User: The target is an arsenate reductase family protein from Bacillota: MKTLFICYPKCSTCQKAKKHLIEAAVEFEEQHIVNSTPTSEQLKKYHEMSGLPLKRLFNTSGNSYKALNLKDKFDSLSDQEAYDLLASDGMLIKRPILVLENQVFFGYNKDQWPQ

The starting binder is a nanobody: QVQLQESGGGLVAAGGSLRLSCAASGNTSGIVAYGWYRQAPGKERELVASIFGRFIELYADSVKGRFTISRDNAKNTVYLAMASLKPEDTAVYYCAAKDRYGPGGYLFGPDFYDYWGQGTQVTVSS

Backbone model:
Amino acid sequence: MKTLFICYPKCSTCQKAKKHLIEAAVEFEEQHIVNSTPTSEQLKKYHEMSGLPLKRLFNTSGNSYKALNLKDKFDSLSDQEAYDLLASDGMLIKRPILVLENQVFFGYNKDQWPQ
Amino acid sequence: QVQLQESGGGLVAAGGSLRLSCAASGNTSGIVAYGWYRQAPGKERELVASIFGRFIELYADSVKGRFTISRDNAKNTVYLAMASLKPEDTAVYYCAAKDRYGPGGYLFGPDFYDYWGQGTQVTVSS
């Protein structure tokens, strides 16, 4: 129904993405990815709506990802374990997330986002 | 809710080994992570080891290579195997658990865990 923009406000990519939505006159609600982290159930739904491989939901360049040594362990994670892990630490989630009626994007995609 | 009960603490000579257990009871179906913390007199509580899911483990540098965290899901129990114990390992050890439905945040931040046990004393004599 209403567009949901899930972001970390201090992240420069999220700031660019927010500016994109404002310039495109998109009405949206904003959600803080750390203070109001999506639940495991929501992340499963968003993953399915994105059509992306599971790894693309992760902030693989981030400090939390590196500290858990997930690069070596990722292929052994079940989908449910991955969703639970992402829901536990919003800094693990690829940001921003744009939730549309029939589609979800992980990461800012200037060419594919609403214009 | 969830209750955590630690056991297995005691007095052990330096260089020795000890295995702590933490039994979880109550509504445990939502537990996604366990951790072990310790607190020596006059010091802040510090992370020792944690396990997320089946096999994502993290250890404090001071215990890496000497301590091993593991879990038995059938018994709702988490373990801390401690080897090569040193006098500086002397502390009260606390078990902690993270609920799937508890608030997200920073994975190993000070308020990450939702449930805590009462603690078990480990004393390592020189």

Where do they meet?

Model: The nanobody's CDR2 covers the target's hydrophobic Leu68, Leu70, Leu77 and Leu85 and pairs with Glu81, while CDR3 reaches Asp84 and Ser88 through Gly90. Numbering is sequential, not an antibody scheme. All structures and outcomes here are predictions, with no affinity measurements behind them. Each trial mutates the template, the best binder so far, and only improvements carry forward.

User: How would F52R change engagement with the target?

Model: It greatly weakens predicted engagement. CDR2's Phe52 rests on the target's Asp84, Leu85 and Ser88, whereas arginine yields no reliable pose. A charge probably suits this partly buried spot poorly.

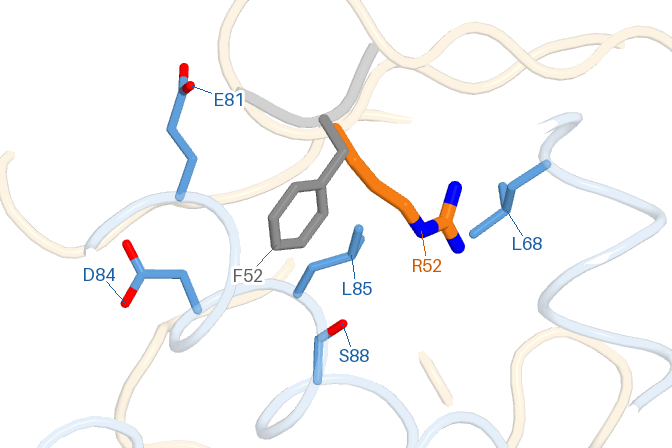
F52R near the target's Asp84, Leu85 and Ser88, with the old side chain gray, the new one orange and target residues blue. Only one of the repeated predictions is pictured each time, with dashes for its possible hydrogen bonds; some don't hold up in repeat predictions, and the text doesn't count them.

User: Do I56Y and F108Y together reduce affinity?

Model: Yes, predicted affinity falls. In CDR2, Tyr56 adds hydrogen bonds to the target's backbone at Lys73 and Leu77, but both it and CDR3's Tyr108 abandon the target's Leu68. That lost hydrophobic contact may outweigh the bonds, though neither mutation is tested alone.

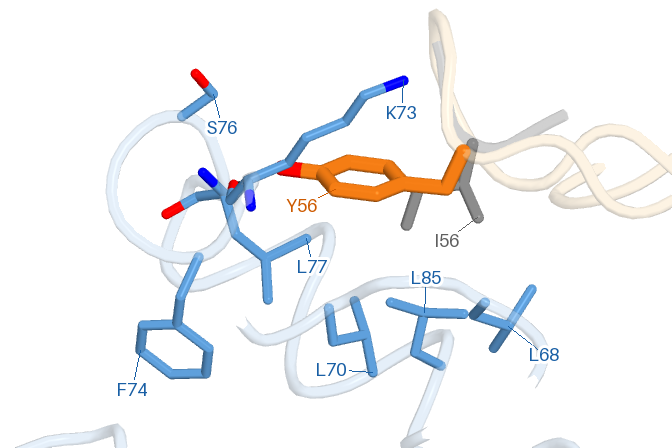
I56Y among the target's Leu68, Leu70, Lys73 and Leu77.

User: Should T28I go into the affinity-maturation round?

Model: Yes, it boosts predicted binding and joins the template. Neither residue at this CDR1 position steadily touches the target, so any effect is presumably indirect. Elsewhere, the binder's Phe52 trades the target's Ser88 for Leu68, and Ile56 gains the target's Lys73.

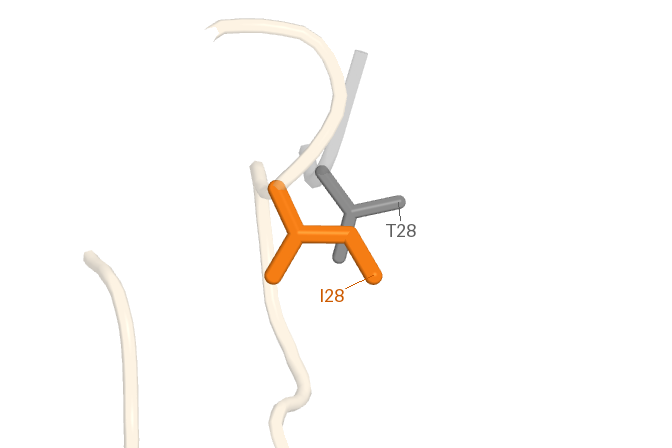
T28I, with no target residue close enough to draw.

User: Should Y106K be avoided?

Model: Yes, predicted binding drops. CDR3's Tyr106 lies against the target's Met91, while lysine only grazes Ser88. A flexible, charged side chain may fit this surface less well than a ring.

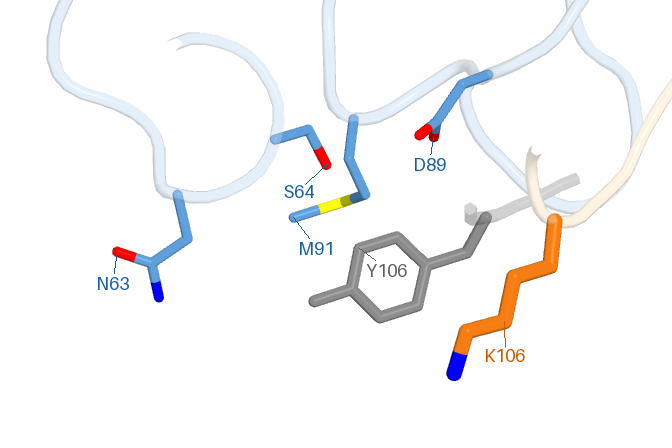
Y106K near the target's Asp89 and Met91.

User: What do Y101R and G104I do to engagement?

Model: They sharply weaken it in the prediction. In CDR3, Arg101 loses tyrosine's faint contact with the target's Glu41, while Ile104 settles against the target's Thr37. Replacing glycine may strain the loop, but the effects cannot be separated.

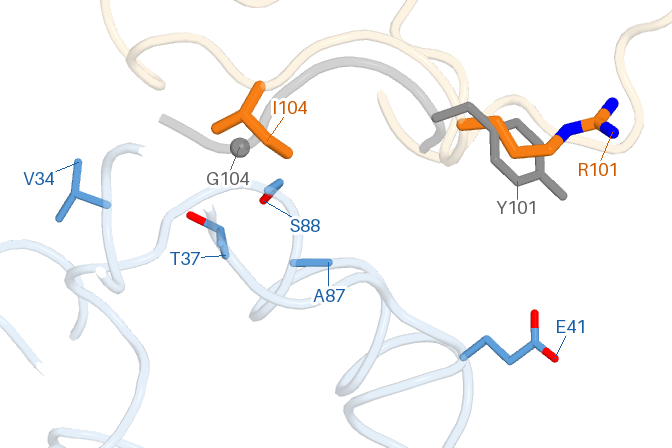
G104I and Y101R near the target's Thr37, Glu41 and Ser88.

User: Do R100H and G104F reduce affinity?

Model: Yes, predicted affinity falls steeply. In CDR3, Arg100's salt bridge to the target's Asp84 gives way to a histidine hydrogen bond. Phe104 presses on the target's Asp84, Ala87 and Ser88, which glycine hardly reaches, and the pose shifts. Crowding is plausible, though either mutation could be responsible.

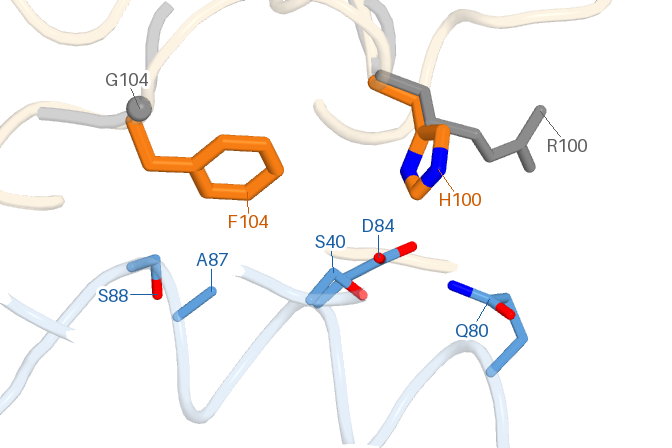
G104F and R100H near the target's Asp84, Ala87 and Ser88, with the old binder laid onto the new pose.

User: Should Y101L and Y106F go into affinity maturation?

Model: They are optional; predicted binding is about the same, so the template stays. Leu101 has no lasting contact, and Phe106 leaves the target's Met91 and just brushes Asp89. Losing Met91 alone therefore seems insufficient to explain the lysine result.

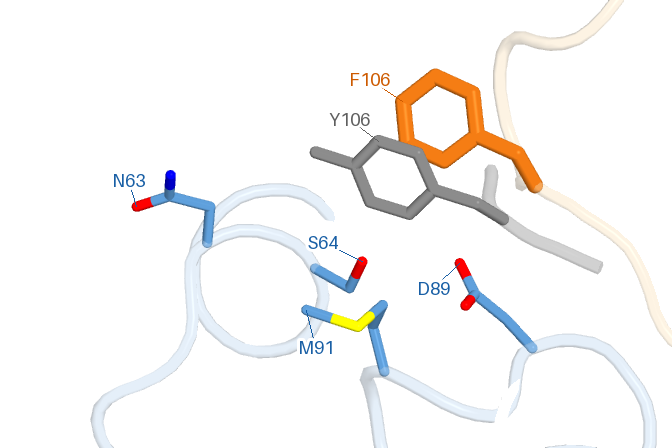
Y106F near the target's Asp89 and Met91.

User: Should F52Y with F55L be avoided?

Model: Yes, predicted binding drops sharply. In CDR2, Tyr52 keeps the target's Leu85 but trades Leu68 for Ser88. Leu55 keeps the target's Ser76 but loses phenylalanine's packing on Lys73 and Leu77. Both cover less hydrophobic surface.

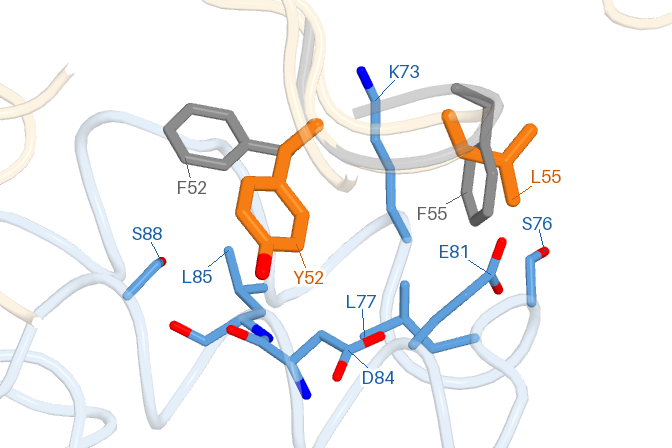
F52Y and F55L near the target's Lys73, Leu77, Leu85 and Ser88.

User: How does F55L alone change engagement?

Model: It weakens predicted engagement, though less than the pair does. Leucine again loses packing on the target's Lys73 and Leu77, and a backbone hydrogen bond to Lys73 apparently cannot compensate. The comparison suggests that Tyr52 carries its own cost.

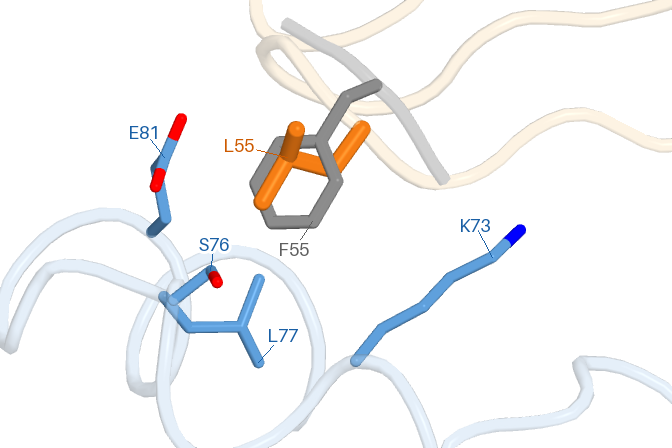
F55L beside the target's Lys73, Ser76 and Leu77.

User: Does V32Y reduce affinity?

Model: No, predicted affinity stays about level, and the template is unchanged. In CDR1, tyrosine extends valine's contact with the target's Asp84 to Leu85 and Ser88, but the binder's Arg100 stops packing on Asp84. These may cancel.

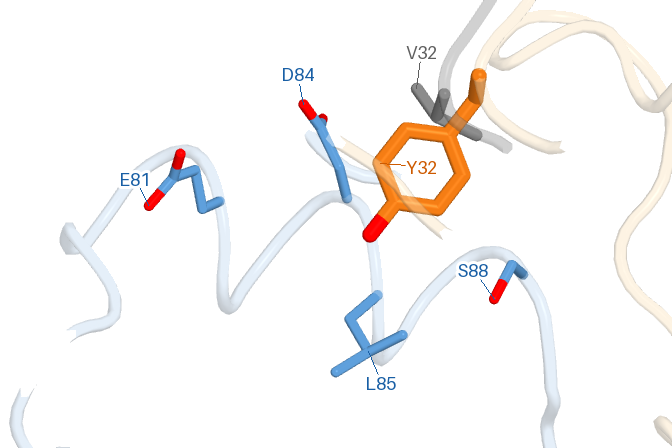
V32Y beside the target's Asp84, Leu85 and Ser88.

User: Should L107F go into affinity maturation?

Model: No, it undermines predicted binding. This CDR3 residue keeps its contact with the target's Leu68 and its backbone hydrogen bond to Asp89, and adds packing on Asp89. The contacts do not explain the decline.

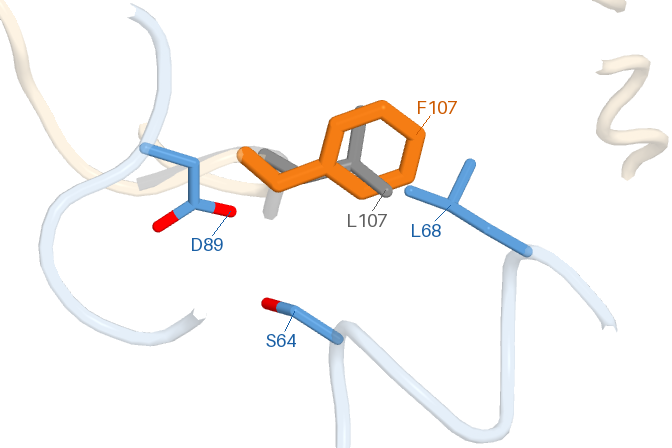
L107F near the target's Ser64, Leu68 and Asp89.

User: Should F55A with L107K be avoided?

Model: Yes, predicted binding falls a long way. Ala55 loses the ring's packing on the target's Lys73, Ser76 and Leu77. Lys107 loses the target's Leu68 and the bond to Asp89, and the pose shifts. Removing hydrophobic anchors from both loops is the likely cause.

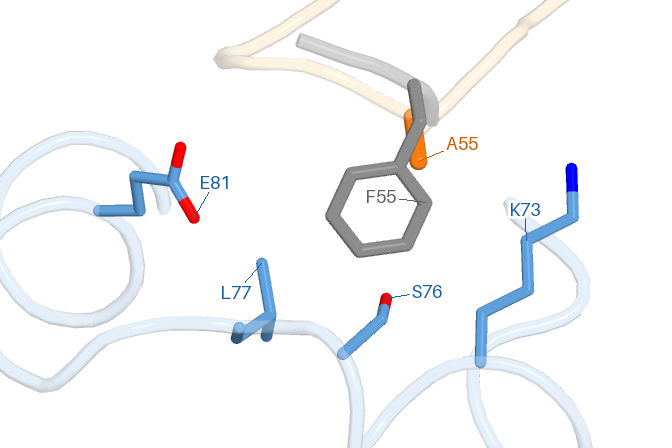
F55A near the target's Lys73, Ser76 and Leu77.

User: How would G53V and F112I change engagement?

Model: They strengthen predicted engagement, and both enter the template. In CDR2, Val53 meets the target's Glu81, where glycine has no steady contact. In CDR3, Ile112 largely withdraws from the target's Ser88. Valine may fill a gap, but the credit belongs to the pair.

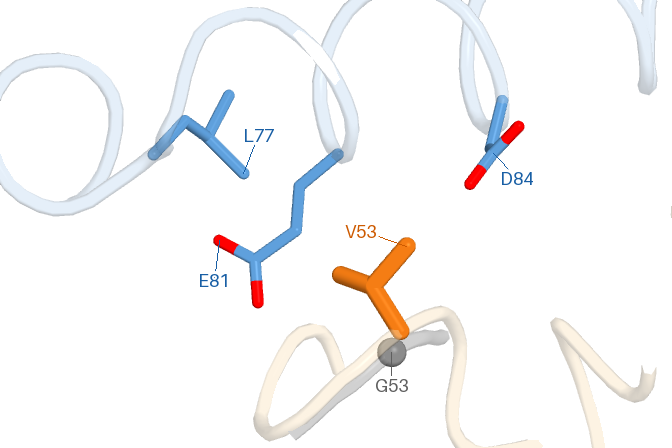
G53V near the target's Leu77, Glu81 and Asp84.

User: Does Y101M reduce affinity?

Model: No, predicted affinity is essentially unchanged, so Tyr101 stays. Methionine gives up only a glancing contact with the target's Glu41, which suggests that contact contributes little.

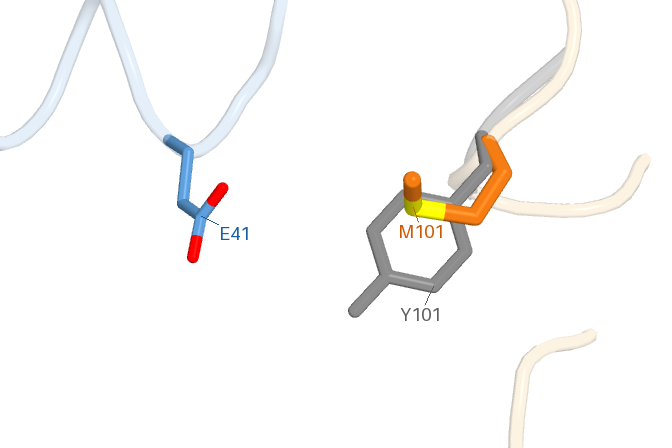
Y101M near the target's Glu41.

User: Should R54H and G105F go into affinity maturation?

Model: No, they severely undermine predicted binding. CDR2's His54 hydrogen-bonds to the target's Glu81 but loses arginine's salt bridge there and its bond to the Ser76 backbone. CDR3's Phe105 loses glycine's backbone hydrogen bond with the target's Ser88, perhaps because a ring prevents close approach. Either loss could matter.

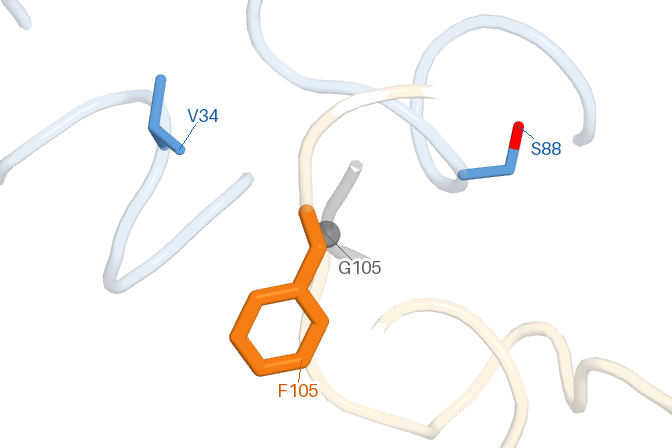
G105F near the target's Val34 and Ser88.

User: Should V32P with F55Y be avoided?

Model: Yes, predicted binding drops heavily. Pro32 still touches the target's Asp84, and Tyr55 keeps the ring's contacts while hydrogen-bonding to the target's Lys73 backbone. However, the binder's Arg100 loses packing on the target's Ser40 and Asp84. Proline may distort CDR1, but the cause remains uncertain.

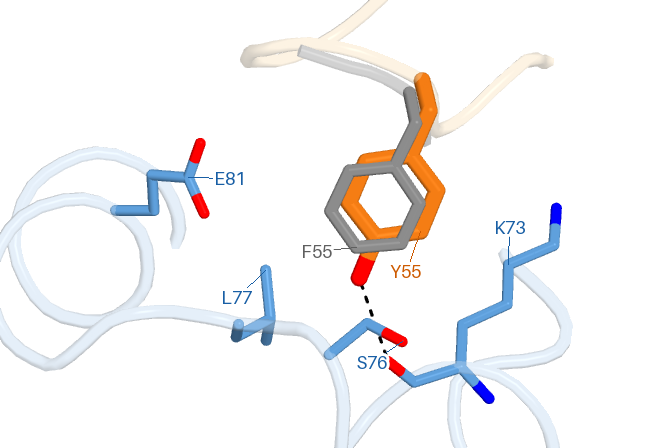
F55Y beside the target's Lys73, Ser76 and Leu77.

User: What do R100Q and L107I do to engagement?

Model: They strengthen predicted engagement and join the template. Gln100 exchanges the salt bridge with the target's Asp84 for a hydrogen bond to the Ser40 backbone. Ile107 retains the target's Ser64 and Leu68 and the bond to Asp89. The binder's Val53 gains the target's Asp84 and Leu85, which may help. Neither mutation is isolated, but that salt bridge appears dispensable.

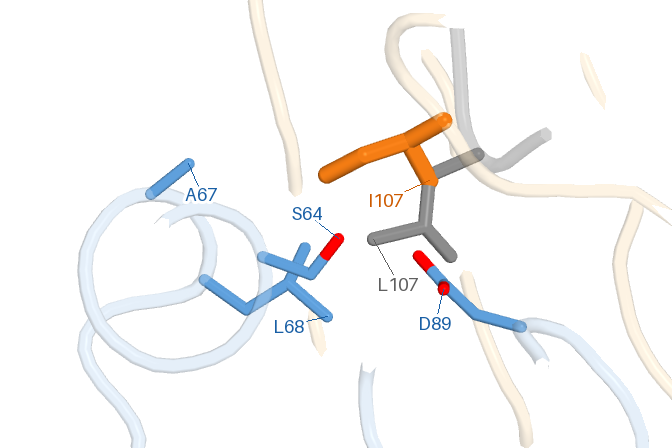
L107I near the target's Ser64, Leu68 and Asp89.

User: Does Y106R reduce affinity?

Model: Yes, predicted affinity declines. Arginine only skims the target's Met91, where tyrosine sits firmly, and neighbouring Gly105 and Ile107 lose backbone hydrogen bonds to the target's Gly90 and Asp89. As with lysine, a long, positive side chain seems to unsettle this loop.

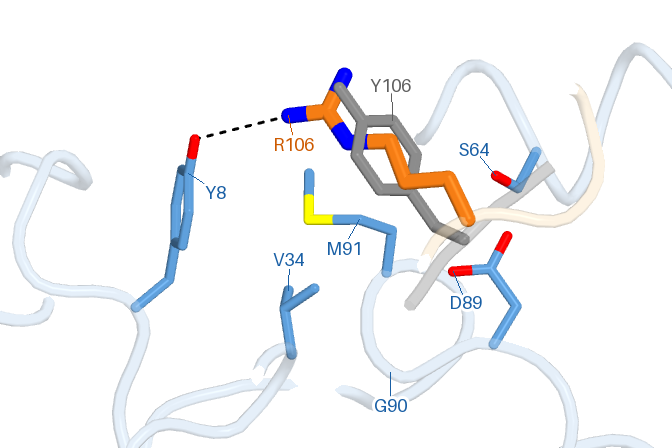
Y106R near the target's Asp89, Gly90 and Met91.

User: Which design comes out best?

Model: The one carrying T28I, G53V, R100Q, L107I and F112I has a confidently modelled interface and far better predicted binding than the start: QVQLQESGGGLVAAGGSLRLSCAASGNISGIVAYGWYRQAPGKERELVASIFVRFIELYADSVKGRFTISRDNAKNTVYLAMASLKPEDTAVYYCAAKDQYGPGGYIFGPDIYDYWGQGTQVTVSS

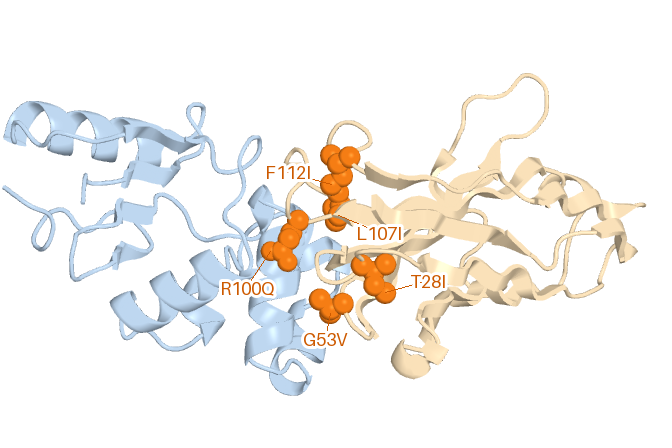
The final complex, with the target pale blue, the binder pale orange and side chains that differ from the start as orange spheres.

User: What does this target want from a binder?

Model: The predictions favor hydrophobic cover for its leucines: phenylalanine at binder position 52 over Leu68 and Leu85, phenylalanine at 55 over Lys73 and Leu77, and aliphatic side chains at 56 and 107 against Leu68. The best design also has Val53 against the target's Asp84 and Leu85, Arg54 paired with the target's Glu81, and Gln100 bonded to the target's Ser40 backbone, though these are only tested in combinations.

In CDR3, they favor an aromatic ring at 106 and, more tentatively, glycines at 104 and 105, whose backbones bond to the target's Val34, Asn35 and Gly90. Binder position 32 tolerates tyrosine and 101 tolerates leucine or methionine, while Ile28 seems to help indirectly. They disfavor positive charge at 52 or 106, smaller side chains at 55, and phenylalanine at 107.